# Antibody substitutions against a MarR-type helix-turn-helix protein

The target was an HTH MarR-type domain-containing protein from the Terrabacteria group, possibly a single domain of it.

Target sequence: MMLEEEMLRSYINMSANIKENRLLSDLSFNEIMVMNLIVEEEMSFKELQNRLNILKSQLNRIINDLKNKSLIETYIPLDDKRKLMIKKGSNIALYFKEHEKMLKLMSLVKKELGENDFKKLIELLNKTTSVIKGVEND

The binder was an antibody Fv, numbered here sequentially along each chain.

Starting design: VH: EVKLQESGPSLVKPSQTLSLTCSVTGDDISVHLSSWIRQFPGNRLEYMGFVFFFDFTDYNPSLKSRISITRDTSKNQYYLDLNSVTTEDTAVYYCANDADLYWGQGTTVTVSS VL: DIELTQSPATLSVTPGNSVSISCRASQSLVGSKGHNRLFWYQQKSHESPRLLIKYASELESGIPSRFSGSGSGTDFTLSINSVETEDLAVYFCQQEKASPWTFGGGTKLEIK

The two are predicted to dock like this:
Amino acid sequence: MMLEEEMLRSYINMSANIKENRLLSDLSFNEIMVMNLIVEEEMSFKELQNRLNILKSQLNRIINDLKNKSLIETYIPLDDKRKLMIKKGSNIALYFKEHEKMLKLMSLVKKELGENDFKKLIELLNKTTSVIKGVEND
Amino acid sequence: EVKLQESGPSLVKPSQTLSLTCSVTGDDISVHLSSWIRQFPGNRLEYMGFVFFFDFTDYNPSLKSRISITRDTSKNQYYLDLNSVTTEDTAVYYCANDADLYWGQGTTVTVSS
Amino acid sequence: DIELTQSPATLSVTPGNSVSISCRASQSLVGSKGHNRLFWYQQKSHESPRLLIKYASELESGIPSRFSGSGSGTDFTLSINSVETEDLAVYFCQQEKASPWTFGGGTKLEIK
């Protein structure tokens, strides 16, 4: 089997096992990605859309689902009525509880691989992402 | 094995600040919700709040103006400060970690003049 | 706040018999994927609480199979089949559906 094929299969298998983990029981992968982006600092809808590389309609659905769970709130700034802002909501603890499960999983992976190999894995994943982005931005 | 241990004064005067420390061994608090829960006479439990990564906190609204939960990841410790205590704050105080799977033994705090 | 009402407040049982403890929530505890965000704890005298049941029905690792949880939405039950003397404790339900997270008032299980 070609290394390219092995890489694709390894990525798919890892992604599938993360998605099937109990850690995603109340939040979809896309919902977690939105929360990860806004937890430190609120963002505009446009900024989120650009960061996630998804369609406006997809992001609208995610935002509506998160609002229904009280995980986020939206508002329009007084100084720019065309800018929709997204910030964390009153039930943010639900996201933190689900995120803790993911951090525990990553902590177990780090323990099994050892810290040096885990750091190298992060480095290689970041380099891979940069290469992929470079093709898209040519 | 994960162990949590509460420490601090057992007697606090009304209007003072109650300060407790949770010392954690066997796991890294930086990847866990670091919680405080108290149990009143008569067994009623109250979730007080937590601190998490980037020092995010979530506090029970009934305590929000009086409570502060902080941590020091270099010492693997986290802390409870409860201001302006009254006799109604007399309780057993527990720290809990790892999705509330691991609890400390609890420390009894009496608020009395 | 989501209120959790437990009943009965006290329950006496002869070893070997079975018991059920009720927890009723003021709002539905069902998460978006159908999981009930309801948990059961056991607290023996002079001990901290111990997790028994996750997500209404999932038995925590290391907990005896005589413990089970059932229910959905607003009505939940902890069942202990063939009660043993070591089960003398106070039992609490807890919700994580909405902040602040809240506990039931407790049910004291006494052994005759």

The site centered on the target's helical stretch from Ile92 to Lys104, flanked by Val39, Glu40, Lys69 and loops around Asp26 and Asn91. All structures and binding changes here were computational predictions, not observations. Each design was built on the template, meaning the best design up to that point.

## Light-chain R37Y+E96Q

Light-chain Arg37 formed salt bridges with target Asp26 and Glu98, touched Leu94 and sat near the like-charged Lys101. Light-chain Glu96 paired with target Lys97. In silico, the variant's affinity declined relative to the template. It could not be placed reliably. Removing charge pairs was a plausible cause, though either substitution could have been responsible.

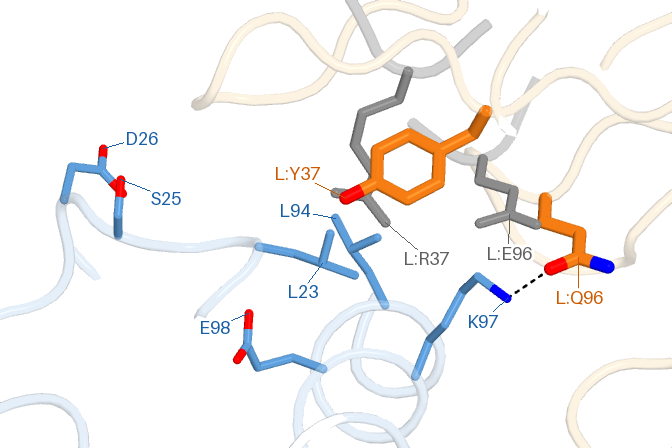
Light-chain R37Y+E96Q near target Asp26, Lys97 and Glu98, with old side chains gray, new ones orange and target residues blue. Throughout, dashed lines are the polar contacts of just the one model drawn; the text counts only contacts that most of the models share.

## Light-chain R37Y

Here Arg37, the partner of target Asp26 and Glu98, was replaced alone. The predicted effect on binding was neutral. Tyr37 hydrogen-bonded to Asp26 and kept the Leu94 contact, apparently enough to compensate, although light-chain Ser32 lost its bond to target Lys69. This implicated E96Q, or the combination, in the previous decline.

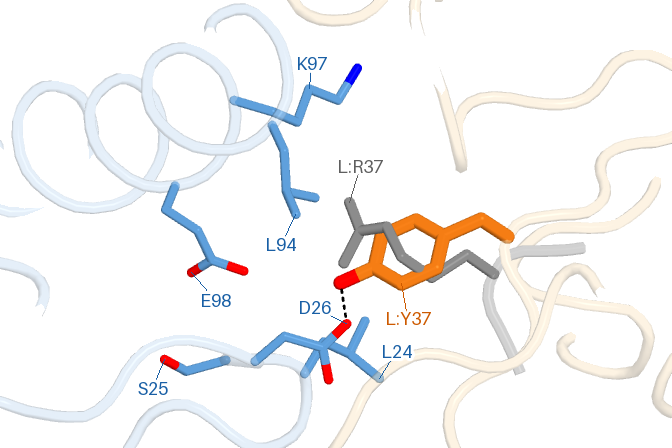
Light-chain R37Y beside target Asp26, Leu94 and Glu98.

## Heavy-chain L33V

Heavy-chain Leu33 rested against target Phe96, Lys97 and Glu100, and its backbone hydrogen-bonded to Glu100. When L33V was introduced, predicted binding declined. No dependable pose emerged, but the shorter, beta-branched valine probably filled this space less well.

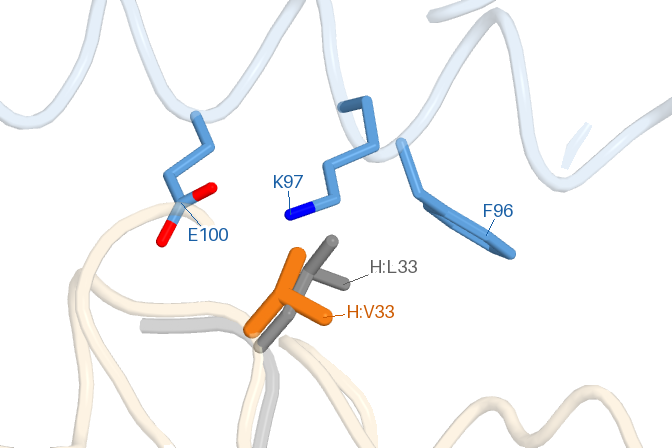
Heavy-chain L33V with target Phe96, Lys97 and Glu100.

## Heavy-chain F52M

Heavy-chain Phe52 lay against target Phe96, His99, Glu100 and Leu103. Variant F52M was modelled as a binder equivalent to the template. Met52 reached only Phe96 and Glu100, while neighboring Phe53 picked up target Tyr95, perhaps offsetting the loss.

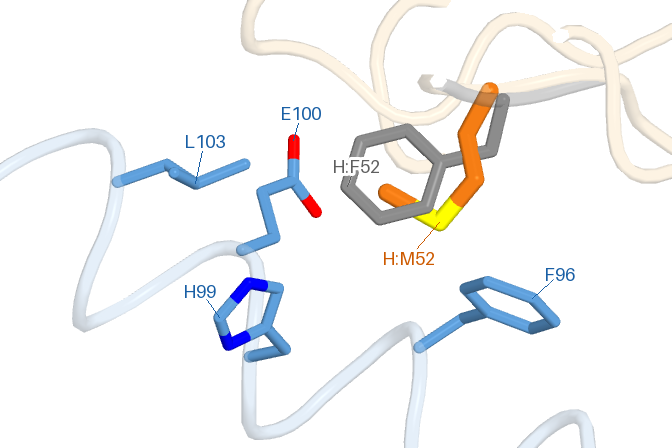
Heavy-chain F52M among target Phe96, His99, Glu100 and Leu103.

## Heavy-chain L33K+F50E

Heavy-chain Leu33 and Phe50 both touched target Phe96, with Phe50 also covering Ala93. Computed affinity fell far below the template's, and the binding geometry was uncertain. Burying charges against this nonpolar patch was probably costly, though the individual effects were not separated.

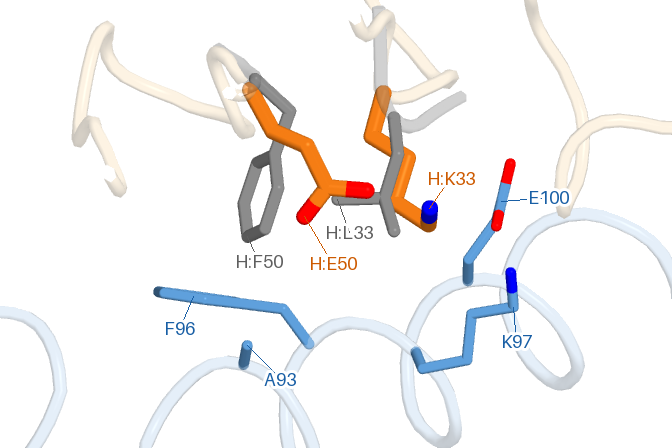
Heavy-chain L33K+F50E laid onto the earlier design's pose, near target Ala93, Phe96, Lys97 and Glu100.

## Light-chain A98M

Light-chain Ala98 only grazed target Asn91. The predicted effect of A98M on binding was favorable. Met98 nestled against target Ser70 and Asn91, and heavy-chain Asp58 gained contact with target Ala93. The longer, flexible side chain likely filled space that alanine left empty. This design became the template.

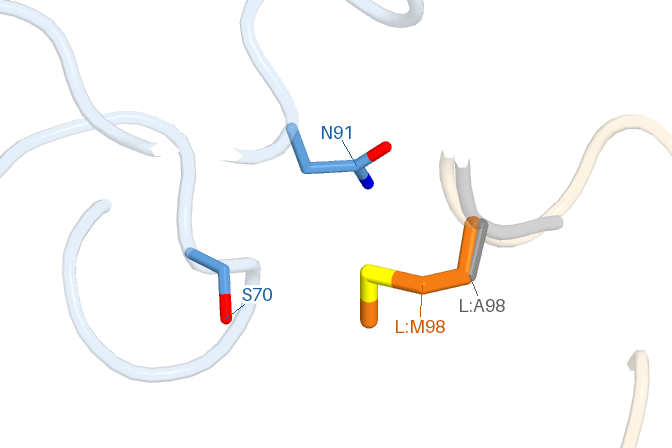
Light-chain A98M beside target Ser70 and Asn91.

## Light-chain R37Y+W101M

Light-chain Arg37 paired with target Asp26 and Glu98, while light-chain Trp101 covered target Ala93 and Lys97. With both substitutions introduced, predicted binding declined sharply, and the model found no trustworthy pose. Since R37Y alone had been tolerated in the earlier template, losing the broad indole ring was the likelier cause, although W101M was never tested alone.

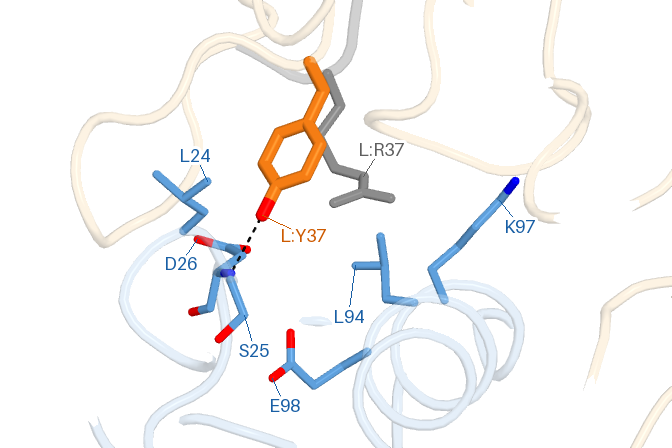
Light-chain R37Y from this design, near target Asp26, Leu94 and Glu98.

## Heavy-chain F52Y+A99S

In this template, heavy-chain Phe52 touched target Phe96, Glu100 and Leu103, and heavy-chain Ala99 bonded to Glu100 through its backbone. The variant behaved as an improved binder in the model.

Tyr52 kept the ring contacts and hydrogen-bonded to His99 and the Glu100 backbone, while Ser99 added a side-chain bond to Glu100. Light-chain Arg37 traded its salt bridge with target Asp26 for a hydrogen bond to Ser25. The new hydroxyls probably helped by satisfying nearby polar groups, but neither could be credited alone. Both substitutions were carried forward.

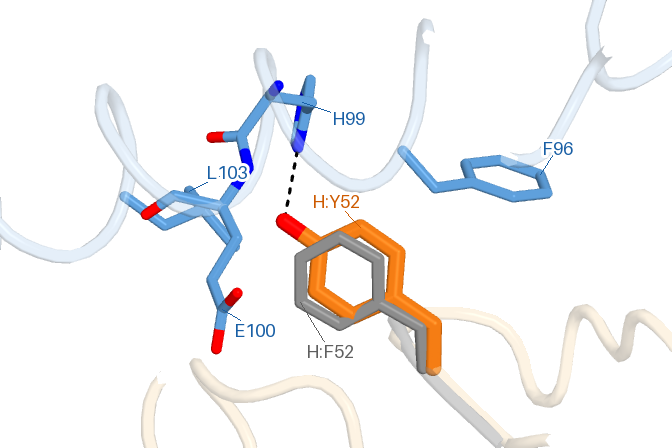
Heavy-chain F52Y with target Phe96, His99, Glu100 and Leu103.

## Heavy-chain F54K+F56H

Heavy-chain Phe54 and Phe56 both leaned on target Glu40, with Phe56 also touching Val39 and Phe96. In silico, affinity improved over the template.

Lys54 formed a salt bridge with Glu40, His56 kept the Val39 and Phe96 contacts, and heavy-chain Phe53 reached target Leu103. The acidic Glu40 plausibly preferred a positive neighbor to nonpolar rings, though the substitutions were only tested together. The gain came despite losses elsewhere, including heavy-chain Ser99's backbone bond to target Glu100 and heavy-chain Asp100's salt bridge to target Lys97. This became the template.

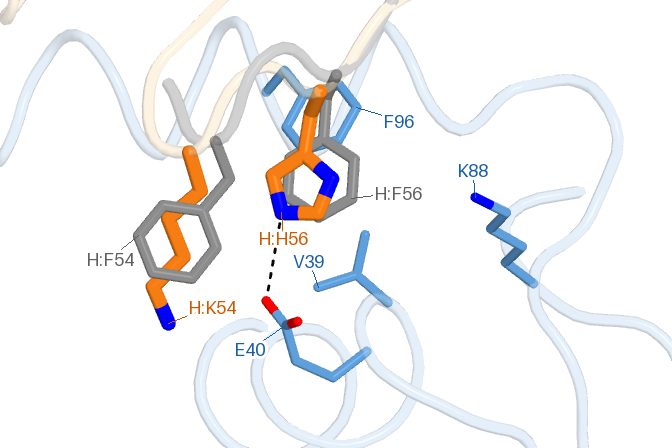
Heavy-chain F54K+F56H near target Val39, Glu40 and Phe96.

## Heavy-chain D58N + light-chain K97L

Heavy-chain Asp58 touched target Ala93, and the backbone of light-chain Lys97 bonded to target Asn91. The computed effect on binding was negligible. Both contacts survived, suggesting that neither needed a charged side chain. The template was retained.

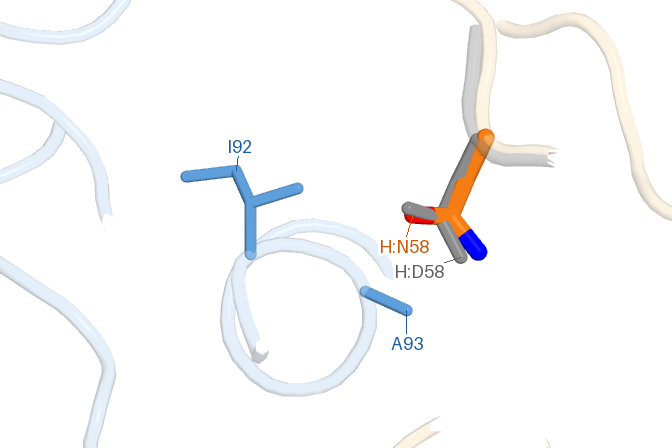
Heavy-chain D58N beside target Ile92 and Ala93.

## Light-chain S32D+M98Y

Light-chain Ser32 hydrogen-bonded to target Asp26 and Lys69, and light-chain Met98 rested on target Asn91. With S32D+M98Y introduced, predicted binding held steady. Asp32 formed a salt bridge with Lys69 but lost the Asp26 bonds and approached the like-charged target Glu31. Tyr98 only brushed Asn91. Gains and losses may have cancelled, and neither substitution was kept.

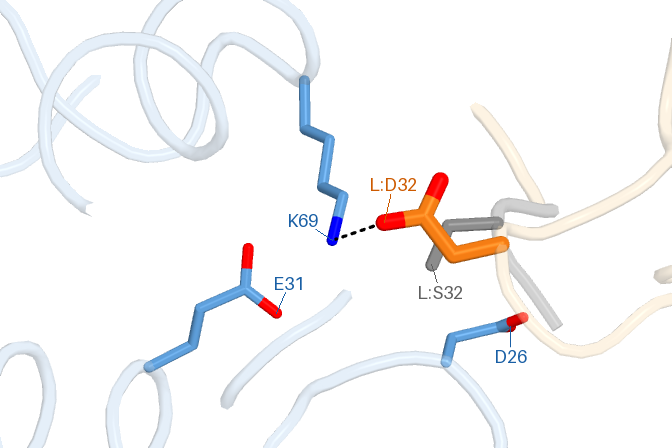
Light-chain S32D with target Asp26, Glu31 and Lys69.

## Light-chain K97Y

Light-chain Lys97 engaged target Asn91 only through its backbone. Variant K97Y was predicted to bind about as well as the template. Tyr97 preserved that bond, as leucine had, so the side chain seemed to matter little.

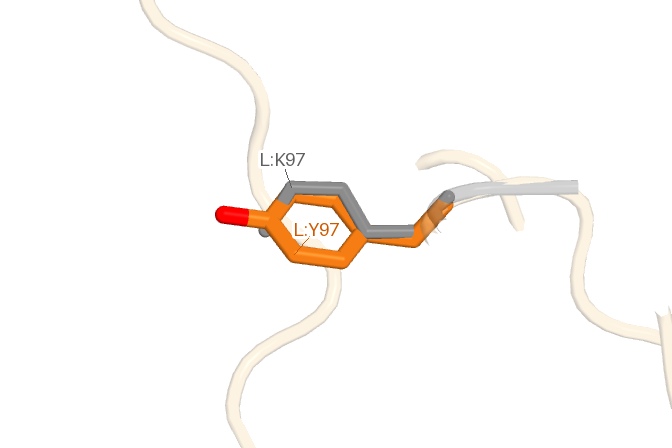
Light-chain K97Y, with no target residue close enough to be drawn.

## Heavy-chain V31I + light-chain S32D

Heavy-chain Val31 skimmed target Glu100, Leu103 and Lys104, while light-chain Ser32 bonded to target Asp26 and Lys69. Computed affinity was on par with the template. Ile31 made fuller contact with Leu103 and Lys104. Asp32 again paired with Lys69, probably offset by the lost Asp26 bonds and repulsion from Glu31.

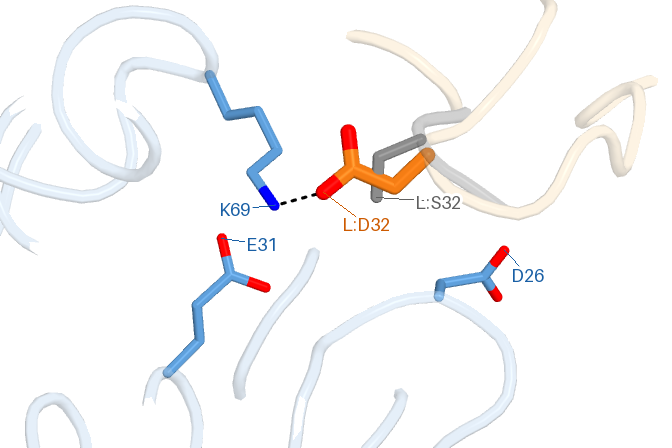
Light-chain S32D from this design, near target Asp26, Glu31 and Lys69.

## Heavy-chain V31I

This design changed only heavy-chain Val31, which lay loosely beside target Leu103 and Lys104. The modelled effect on binding was neutral. Ile31 settled against Leu103, but the extra carbon apparently added too little to matter.

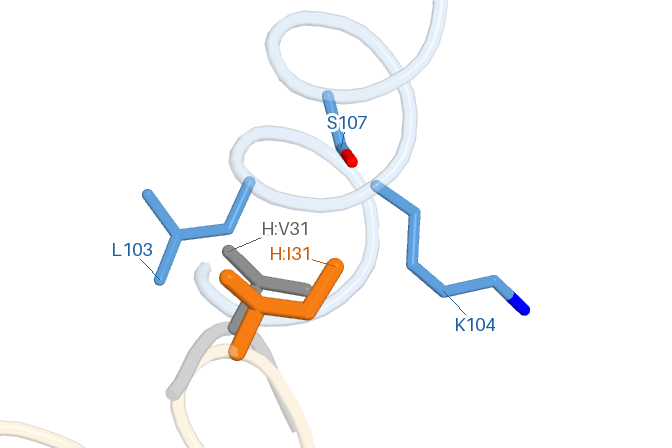
Heavy-chain V31I beside target Leu103, Lys104 and Ser107.

## Light-chain K33R

Light-chain Lys33 hydrogen-bonded to the backbones of target Leu24 and Leu27 and lay along Ser25 and Asp26. When K33R was introduced, predicted binding was essentially unchanged. Arg33 kept the Ser25 and Asp26 contacts, but lost the backbone bonds and approached target Arg22. A new contact between light-chain His35 and target Leu24 may have compensated. The template stayed.

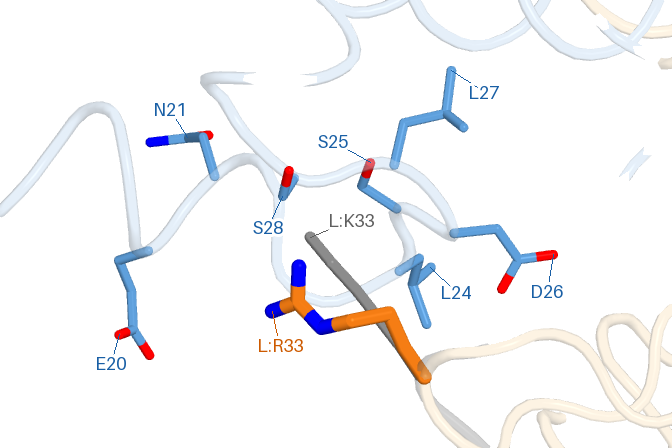
Light-chain K33R along target Leu24, Ser25, Asp26 and Leu27.

## The resulting design

The best design combined light-chain A98M with heavy-chain F52Y+A99S+F54K+F56H. It was predicted to bind far better than the start, with a confidently modelled interface.

Its sequence: VH: EVKLQESGPSLVKPSQTLSLTCSVTGDDISVHLSSWIRQFPGNRLEYMGFVYFKDHTDYNPSLKSRISITRDTSKNQYYLDLNSVTTEDTAVYYCANDSDLYWGQGTTVTVSS VL: DIELTQSPATLSVTPGNSVSISCRASQSLVGSKGHNRLFWYQQKSHESPRLLIKYASELESGIPSRFSGSGSGTDFTLSINSVETEDLAVYFCQQEKMSPWTFGGGTKLEIK

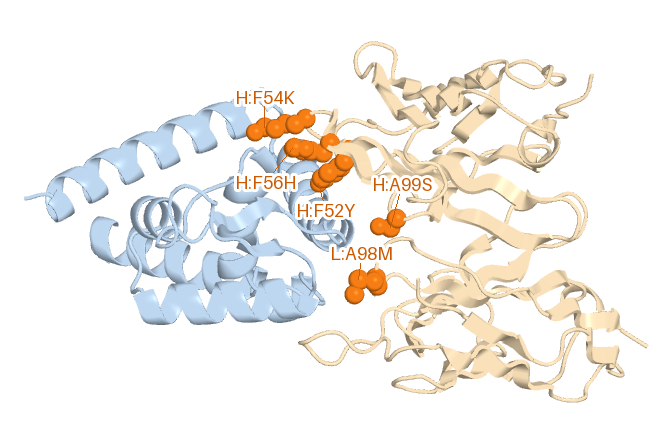
The whole final complex, with the target pale blue, the binder pale orange and side chains that differ from the start as orange spheres.

## What this target wants from a binder

The predictions favored nonpolar cover over the target's Ala93, Phe96 and Lys97 surface, supplied by heavy-chain Leu33 and Phe50 and light-chain Trp101. Around that core, they favored hydroxyls at heavy-chain 52 and 99 facing target His99 and Glu100, and lysine with histidine at heavy-chain 54 and 56 near target Glu40 and Val39. Each of those pairs was supported as a unit. Near target Asn91, methionine at light-chain 98 was preferred to alanine.

Light-chain 32, 33 and 37 held the target's Asp26 loop with polar side chains but tolerated the alternatives tried, as did light-chain 97 and heavy-chain 31 and 58. The predictions argued against shortening heavy-chain Leu33 and, less directly, against putting charges at heavy-chain 33 and 50, replacing light-chain Trp101 with methionine, or neutralizing light-chain Glu96 opposite target Lys97.